Interviewer: The target is a DUF6894 domain-containing protein from Sphingomonas sp. BK235: MALRFFHLRGVDEVLDQTGCEVDGLDIVRSTALRAARDVMSGDVREGKLDLRLRIDVETQDGAVIYSLPFARAISLFKNAEAA

The starting nanobody, numbered sequentially along its chain, is: QVQLQESGGGLVQAGGSLKLSCTASGLTVSDYAMGWFRQIARKKREFVASIIGFDGTTNYLDSVKGRFIISRDDAKNTLYLQMNSLKPEDTAVYYCAASEFYDSKTGYIEPEYWGQGTQVTVSS

In silico complex, binder last:
């Protein structure tokens, strides 16, 4: 178990003040994914989706150890106009 | 499937320069912590350089600092190592490496993916 902070970064910044105890890198990965998708879900309700954002996972000592761009957190399926 | 393919190795005189390339498929170099390692003879692979984070923060082994420059070209999905002022002790097999996880303060990466290696030989 280790305390990790899941920050929203990019063109906007919202820092995680609380943190989350996670057990291993698989949980870091899945927690970052859920955090990104939670933000995107709320943004989509407001009619926007900004893939310039990311989740940065930070240790208590301030080291970033993982970074998940929003573009990697979802799949976009579009008409194949250019295919 | 992730693949990393190095090129640009060869034989060069001491004081010379080489530029190594590493083309990636199955991952995006700007999304990963990327690095170069080298293996001298029968020794363990040694960290040489890394480029991490979205701002492209670079880190170097002390003995190559000022002589080697790591960079990436996002459009070509390619990692580079410009090696200048080469010395015989730089002779090694150079490996491209990638990881999702890193330490932004130290520049440490623990590679998840490796290339096949490219030989660099520096003659005196």

Designer: Every structure and binding outcome here is computed rather than measured.

Interviewer: The binder's D103, in CDR3, only grazes target A63 and V64. Imagine changing just that, with D103W. How does affinity compare?

Designer: It is predicted to be far lower, and no reliable binding pose emerges. Such light contacts don't explain that, though the aspartate may help shape the loop.

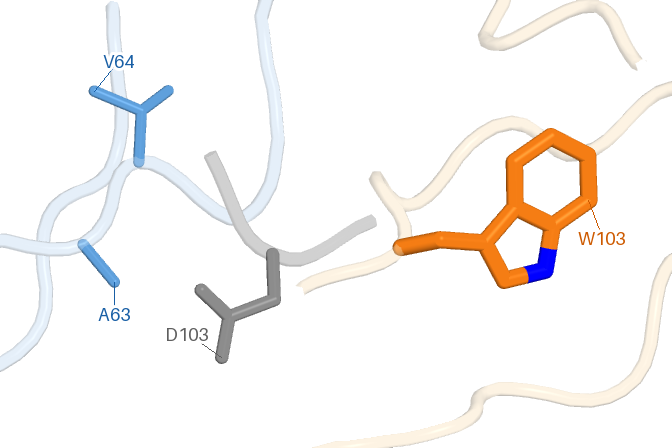
D103W on the parent's pose near target A63 and V64, with the old side chain gray, the new orange and target residues blue. The close-ups each come from a single predicted structure, whose polar contacts are dashed; the text goes by what most predictions agree on, which may be fewer bonds.

Interviewer: Would D31N with D103L lose grip? The binder's D31, in CDR1, rests against target P69 and R72.

Designer: Yes, its predicted grip loosens sharply, leaving no dependable pose. Either change could be responsible, though again D103 is replaced.

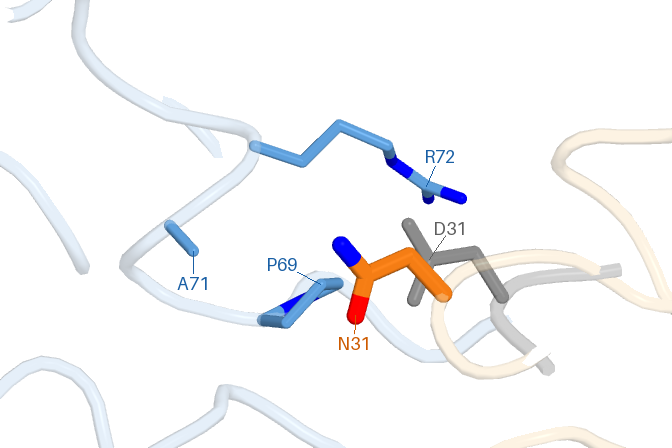
D31N near target P69, A71 and R72.

Interviewer: Binder Y32 brushes target R72, while E100 forms salt bridges with target R29 and R72 and touches Y66. Is Y32R with E100R bad news?

Designer: Yes, predicted binding suffers badly, and the placement becomes uncertain. Two added positive charges probably repel those arginines.

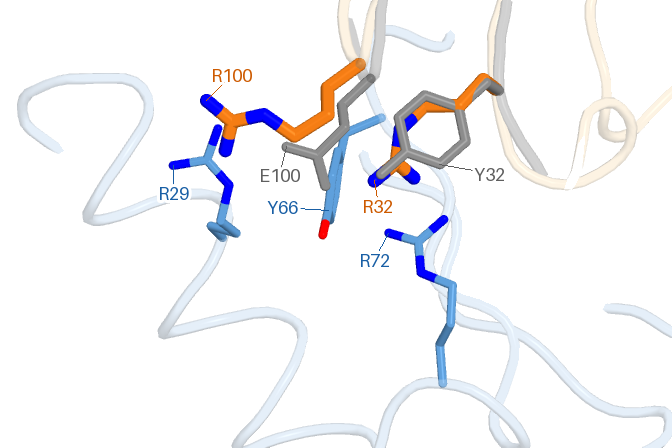
E100R and Y32R on the parent's pose near target R29, Y66 and R72.

Interviewer: Take E100W, Y102A and S104L. Besides E100's salt bridges, this involves binder Y102, touching target V64 and I65, and S104, touching V64. They hydrogen-bond backbone to backbone with I65 and V64, respectively. Does it bind less well?

Designer: Yes, far less well in the prediction, with no trustworthy pose. Losing both an acid and the tyrosine ring could be costly, but the effects can't be separated.

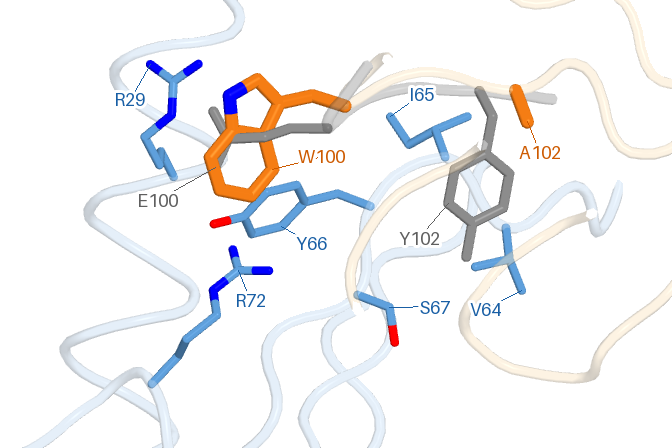
E100W and Y102A on the parent's pose near target R29, V64, I65, Y66 and R72.

Interviewer: Picture S104R with K105V. Binder S104 holds target V64, and K105 hydrogen-bonds to target D61's backbone and lies against G62 and A63. Where does affinity go?

Designer: The predicted affinity falls steeply, and the pose is unresolved. Arginine may be too large where the backbones meet, although valine could contribute.

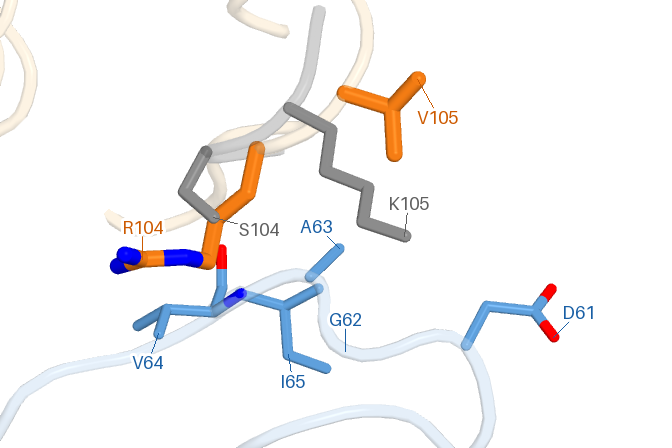
S104R and K105V on the parent's pose beside target D61 through I65.

Interviewer: Binder F101 nestles among target L25, V28, R29 and Y66, beside the salt-bridging E100. Would E100A with F101H loosen the hold?

Designer: Yes, greatly, by prediction, and no convincing complex forms. Alanine can't pair with arginine, and histidine likely suits that greasy patch less well than phenylalanine.

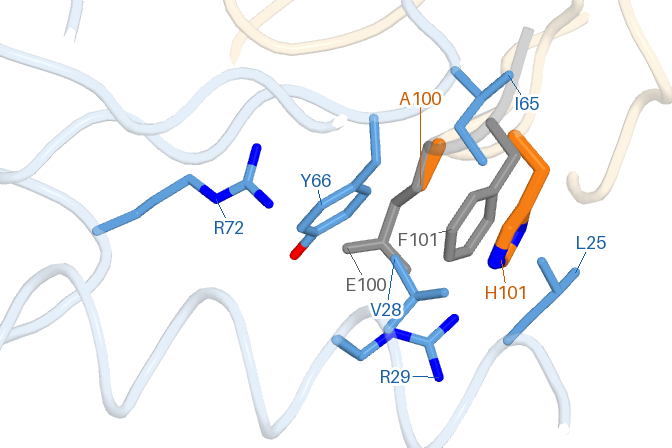
F101H and E100A on the parent's pose near target L25, V28, R29, Y66 and R72.

Interviewer: Is Y102F bad for binding? It removes the hydroxyl from the binder ring lying against target V64 and I65.

Designer: No, predicted binding rises, and this becomes the parent. F102 keeps those contacts and the backbone bond, and adds target Y66. Binder F54 also trades target R54 for V64. A less polar ring probably fits this hydrophobic strand better.

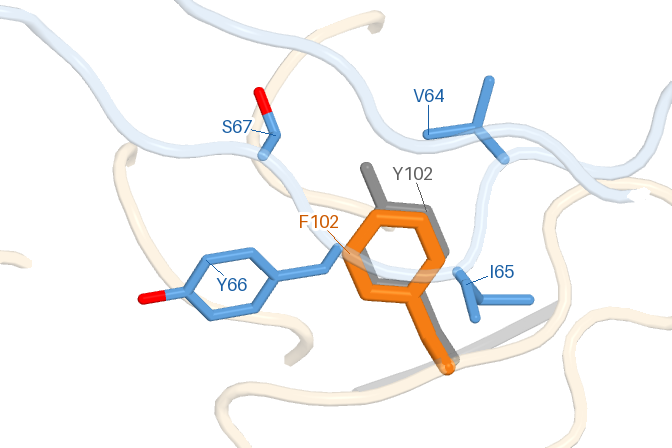
Y102F beside target V64, I65, Y66 and S67.

Interviewer: Binder D55, in CDR2, has no consistent target contact. Does D55R bind less well than the parent?

Designer: Yes, it is predicted to bind less well. R55 finds no lasting partner either. Binder E100 gains a hydrogen bond to target Y66, but binder F54 loses target V64 and S67, so the cost may be indirect.

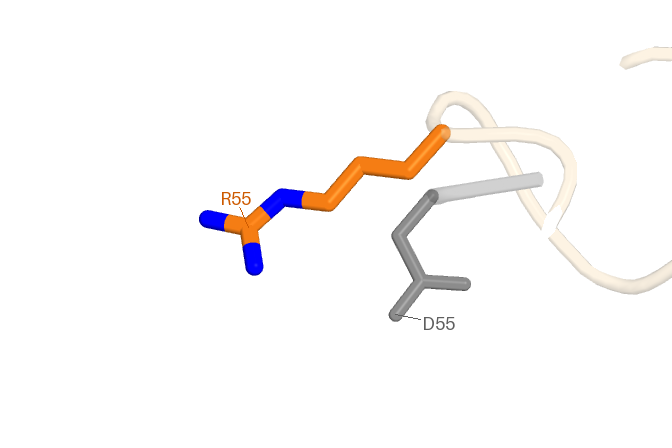
D55R, with no target residue close enough to draw.

Interviewer: Suppose the only change is S104Y, at the binder serine hydrogen-bonded to target V64's backbone. How does affinity compare?

Designer: It is computed to be much lower, without a credible pose. A bulky ring plausibly keeps the two backbones apart.

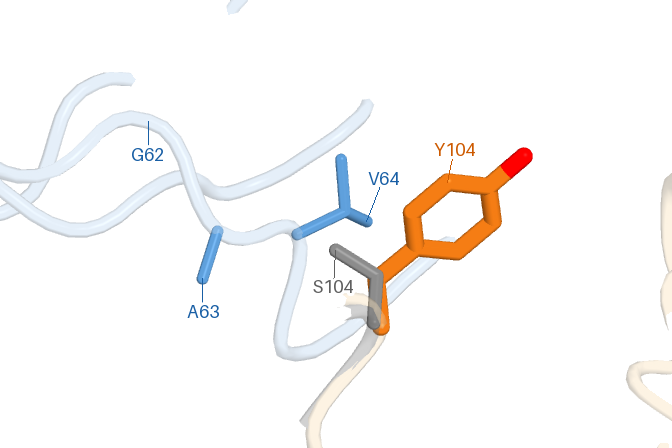
S104Y near target G62, A63 and V64.

Interviewer: In this parent, binder F54 touches target V64 and S67, and E100 still pairs with both arginines. Would F54L with E100Q lose grip?

Designer: Yes, the modelled grip weakens greatly. L54 has no sustained contact. Q100 loses both salt bridges, hydrogen-bonding instead to target Y66 and S67's backbone, while binder F102 picks up S67. Those additions apparently can't replace the charge and ring together.

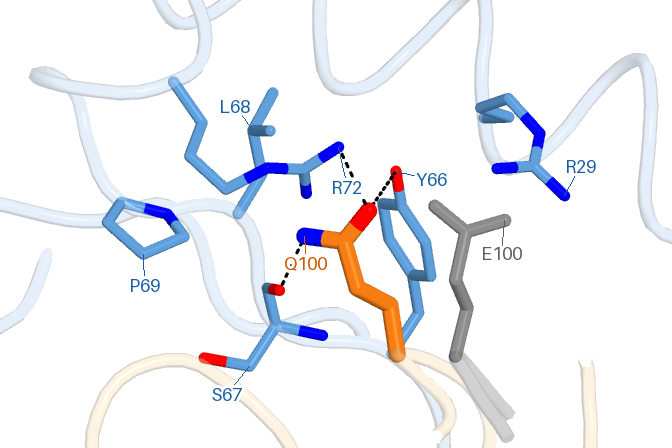
E100Q near target R29, Y66, S67 and R72.

Interviewer: Is F101L with D103A trouble? Binder F101 fills the patch around target L25 and V28, while D103 skims A63 and V64.

Designer: Yes, predicted binding drops a long way, with no secure placement. Leucine may underfill the patch, or the loop may need its aspartate even when the replacement is small.

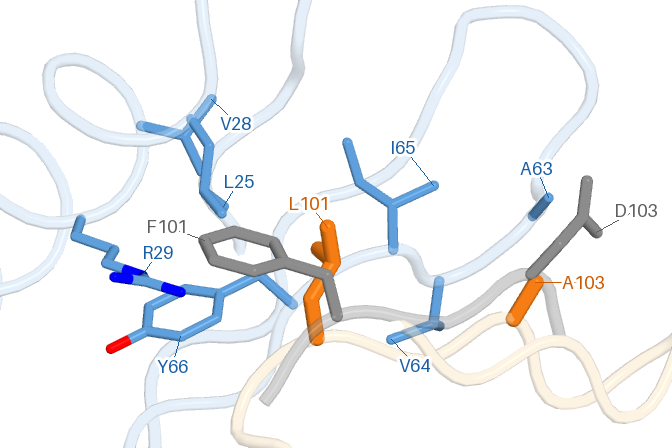
F101L and D103A on the parent's pose near target L25, V28, R29, A63, V64 and Y66.

Interviewer: Consider F54I with F102Y. Binder F54 meets target V64 and S67, and F102 covers V64, I65 and Y66. Does this design bind less well?

Designer: Yes, its predicted binding is weaker. I54 only grazes S67, and Y102 gives up Y66. That fits the earlier preference for phenylalanine at 102, though isoleucine may add to the loss.

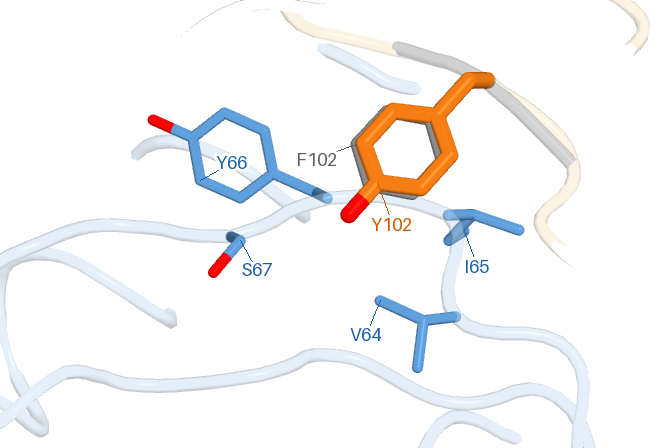
F102Y beside target V64, I65, Y66 and S67.

Interviewer: Imagine D31A, D55R and S104T together. Binder D31 now touches target R72, D55 has no regular partner, and S104 bonds to V64. What happens to affinity?

Designer: Predicted affinity is higher, making this the parent. A31 touches target P69, T104 keeps the serine's bonds, and binder F54 swaps target V64 for R54. R55 sits near target R9, a like charge. Since D55R alone hurt, the other changes may compensate, but the contacts don't show how.

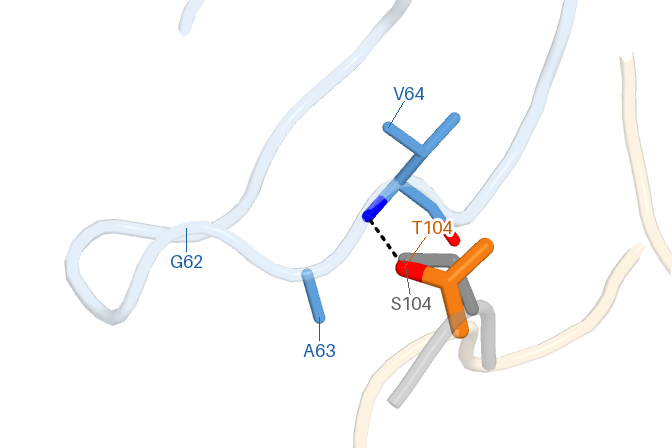
S104T near target G62, A63 and V64.

Interviewer: Would T104D with K105I loosen the grip? Binder T104 bonds to target V64, and K105 reaches D61, G62 and A63.

Designer: No, the predicted grip tightens, and both changes enter the parent. D104 preserves the V64 bonds, while I105 touches only A63. Binder R55 leaves target R9 and hydrogen-bonds to G62's backbone. Relieved repulsion may help, but neither change can be credited alone.

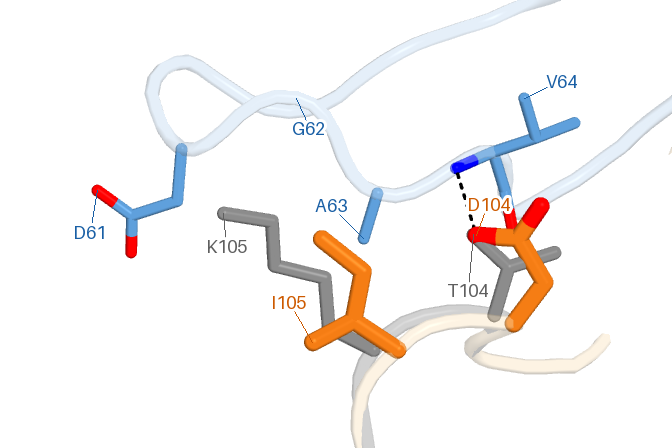
T104D and K105I beside target D61, G62, A63 and V64.

Interviewer: Binder F102 bonds to target I65's backbone, and I105 leans on A63. Is F102P with I105T bad news?

Designer: Yes, predicted binding suffers heavily, and the pose is in doubt. Proline lacks both the ring's broad surface and a backbone NH, so it probably disrupts the pairing. Threonine's share is unknown.

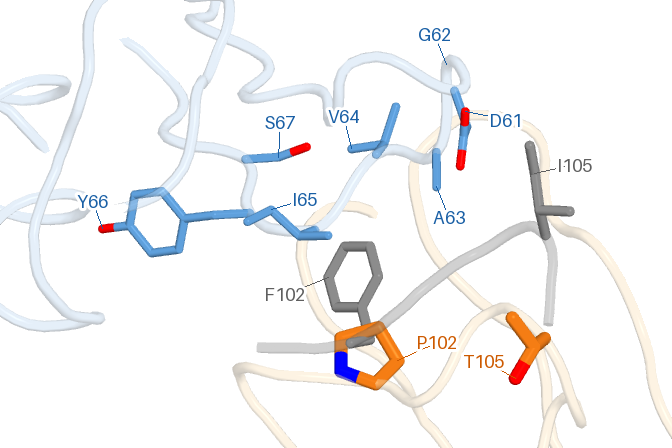
F102P and I105T on the parent's pose along target D61 through S67.

Interviewer: Binder T28, in CDR1, touches target P69, and D103 lightly brushes A63, V64 and I65. Does T28V with D103I bind less well?

Designer: Yes, much less well by prediction, with no clear pose. Valine resembles threonine in shape, so I suspect the loss of D103, without proof.

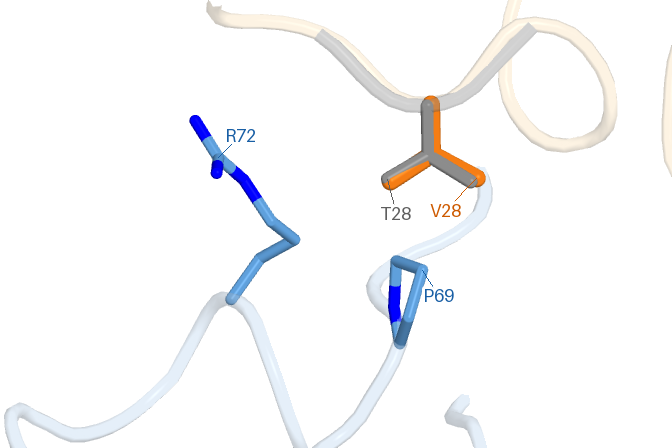
T28V on the parent's pose near target P69 and R72.

Interviewer: Picture G26I, R55Q and D104L. Binder G26's backbone hydrogen-bonds to target R72, R55 bonds to G62, and D104 to V64. How does affinity compare?

Designer: It is expected to be far lower, and no believable pose remains. All three changes could disturb hydrogen bonds, and leucine may suit 104 poorly.

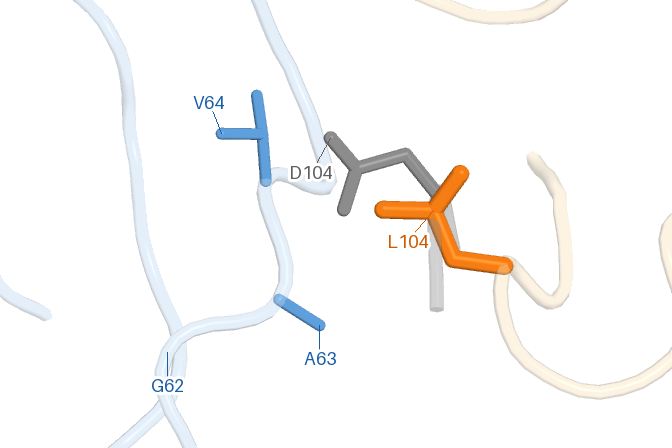
D104L on the parent's pose near target G62, A63 and V64.

Interviewer: Which design comes out best overall?

Designer: The one carrying D31A, D55R, Y102F, S104D and K105I: QVQLQESGGGLVQAGGSLKLSCTASGLTVSAYAMGWFRQIARKKREFVASIIGFRGTTNYLDSVKGRFIISRDDAKNTLYLQMNSLKPEDTAVYYCAASEFFDDITGYIEPEYWGQGTQVTVSS

It is predicted to bind far better than the start, though confidence in its interface is moderate.

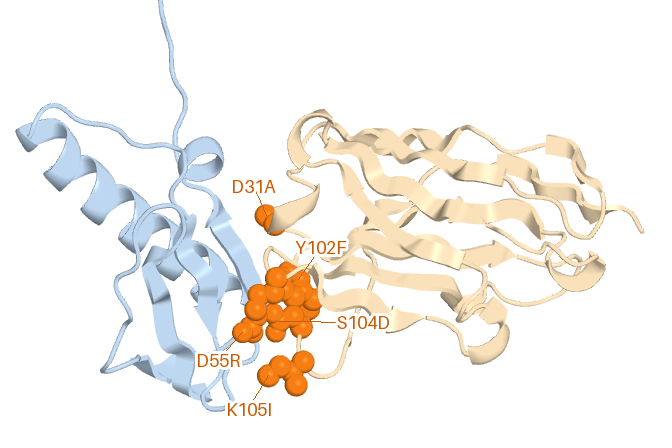
The final complex, with the target pale blue, the binder pale orange and the changed side chains as orange spheres.

Interviewer: What does this target want from a binder?

Designer: The predictions favor a CDR3 that pairs its backbone with target V64 and I65. On the binder, they favor phenylalanine at 102 along that strand, and a small polar residue at 104, whether serine, threonine or aspartate. They also favor an acid at 100 facing target R29, and phenylalanine at 101 against L25, V28 and Y66, though those two positions never change alone.

Around this core, binder F54 covers target R54, S67 and P69, T28 and A31 meet P69, and I105 meets A63. Arginine at 55 appears acceptable only alongside other changes.

The predictions argue against large side chains at 104, proline at 102, and added positive charge facing target R29 and R72. They also favor keeping the binder's D103: it hardly contacts the target, yet every design replacing it fares far worse.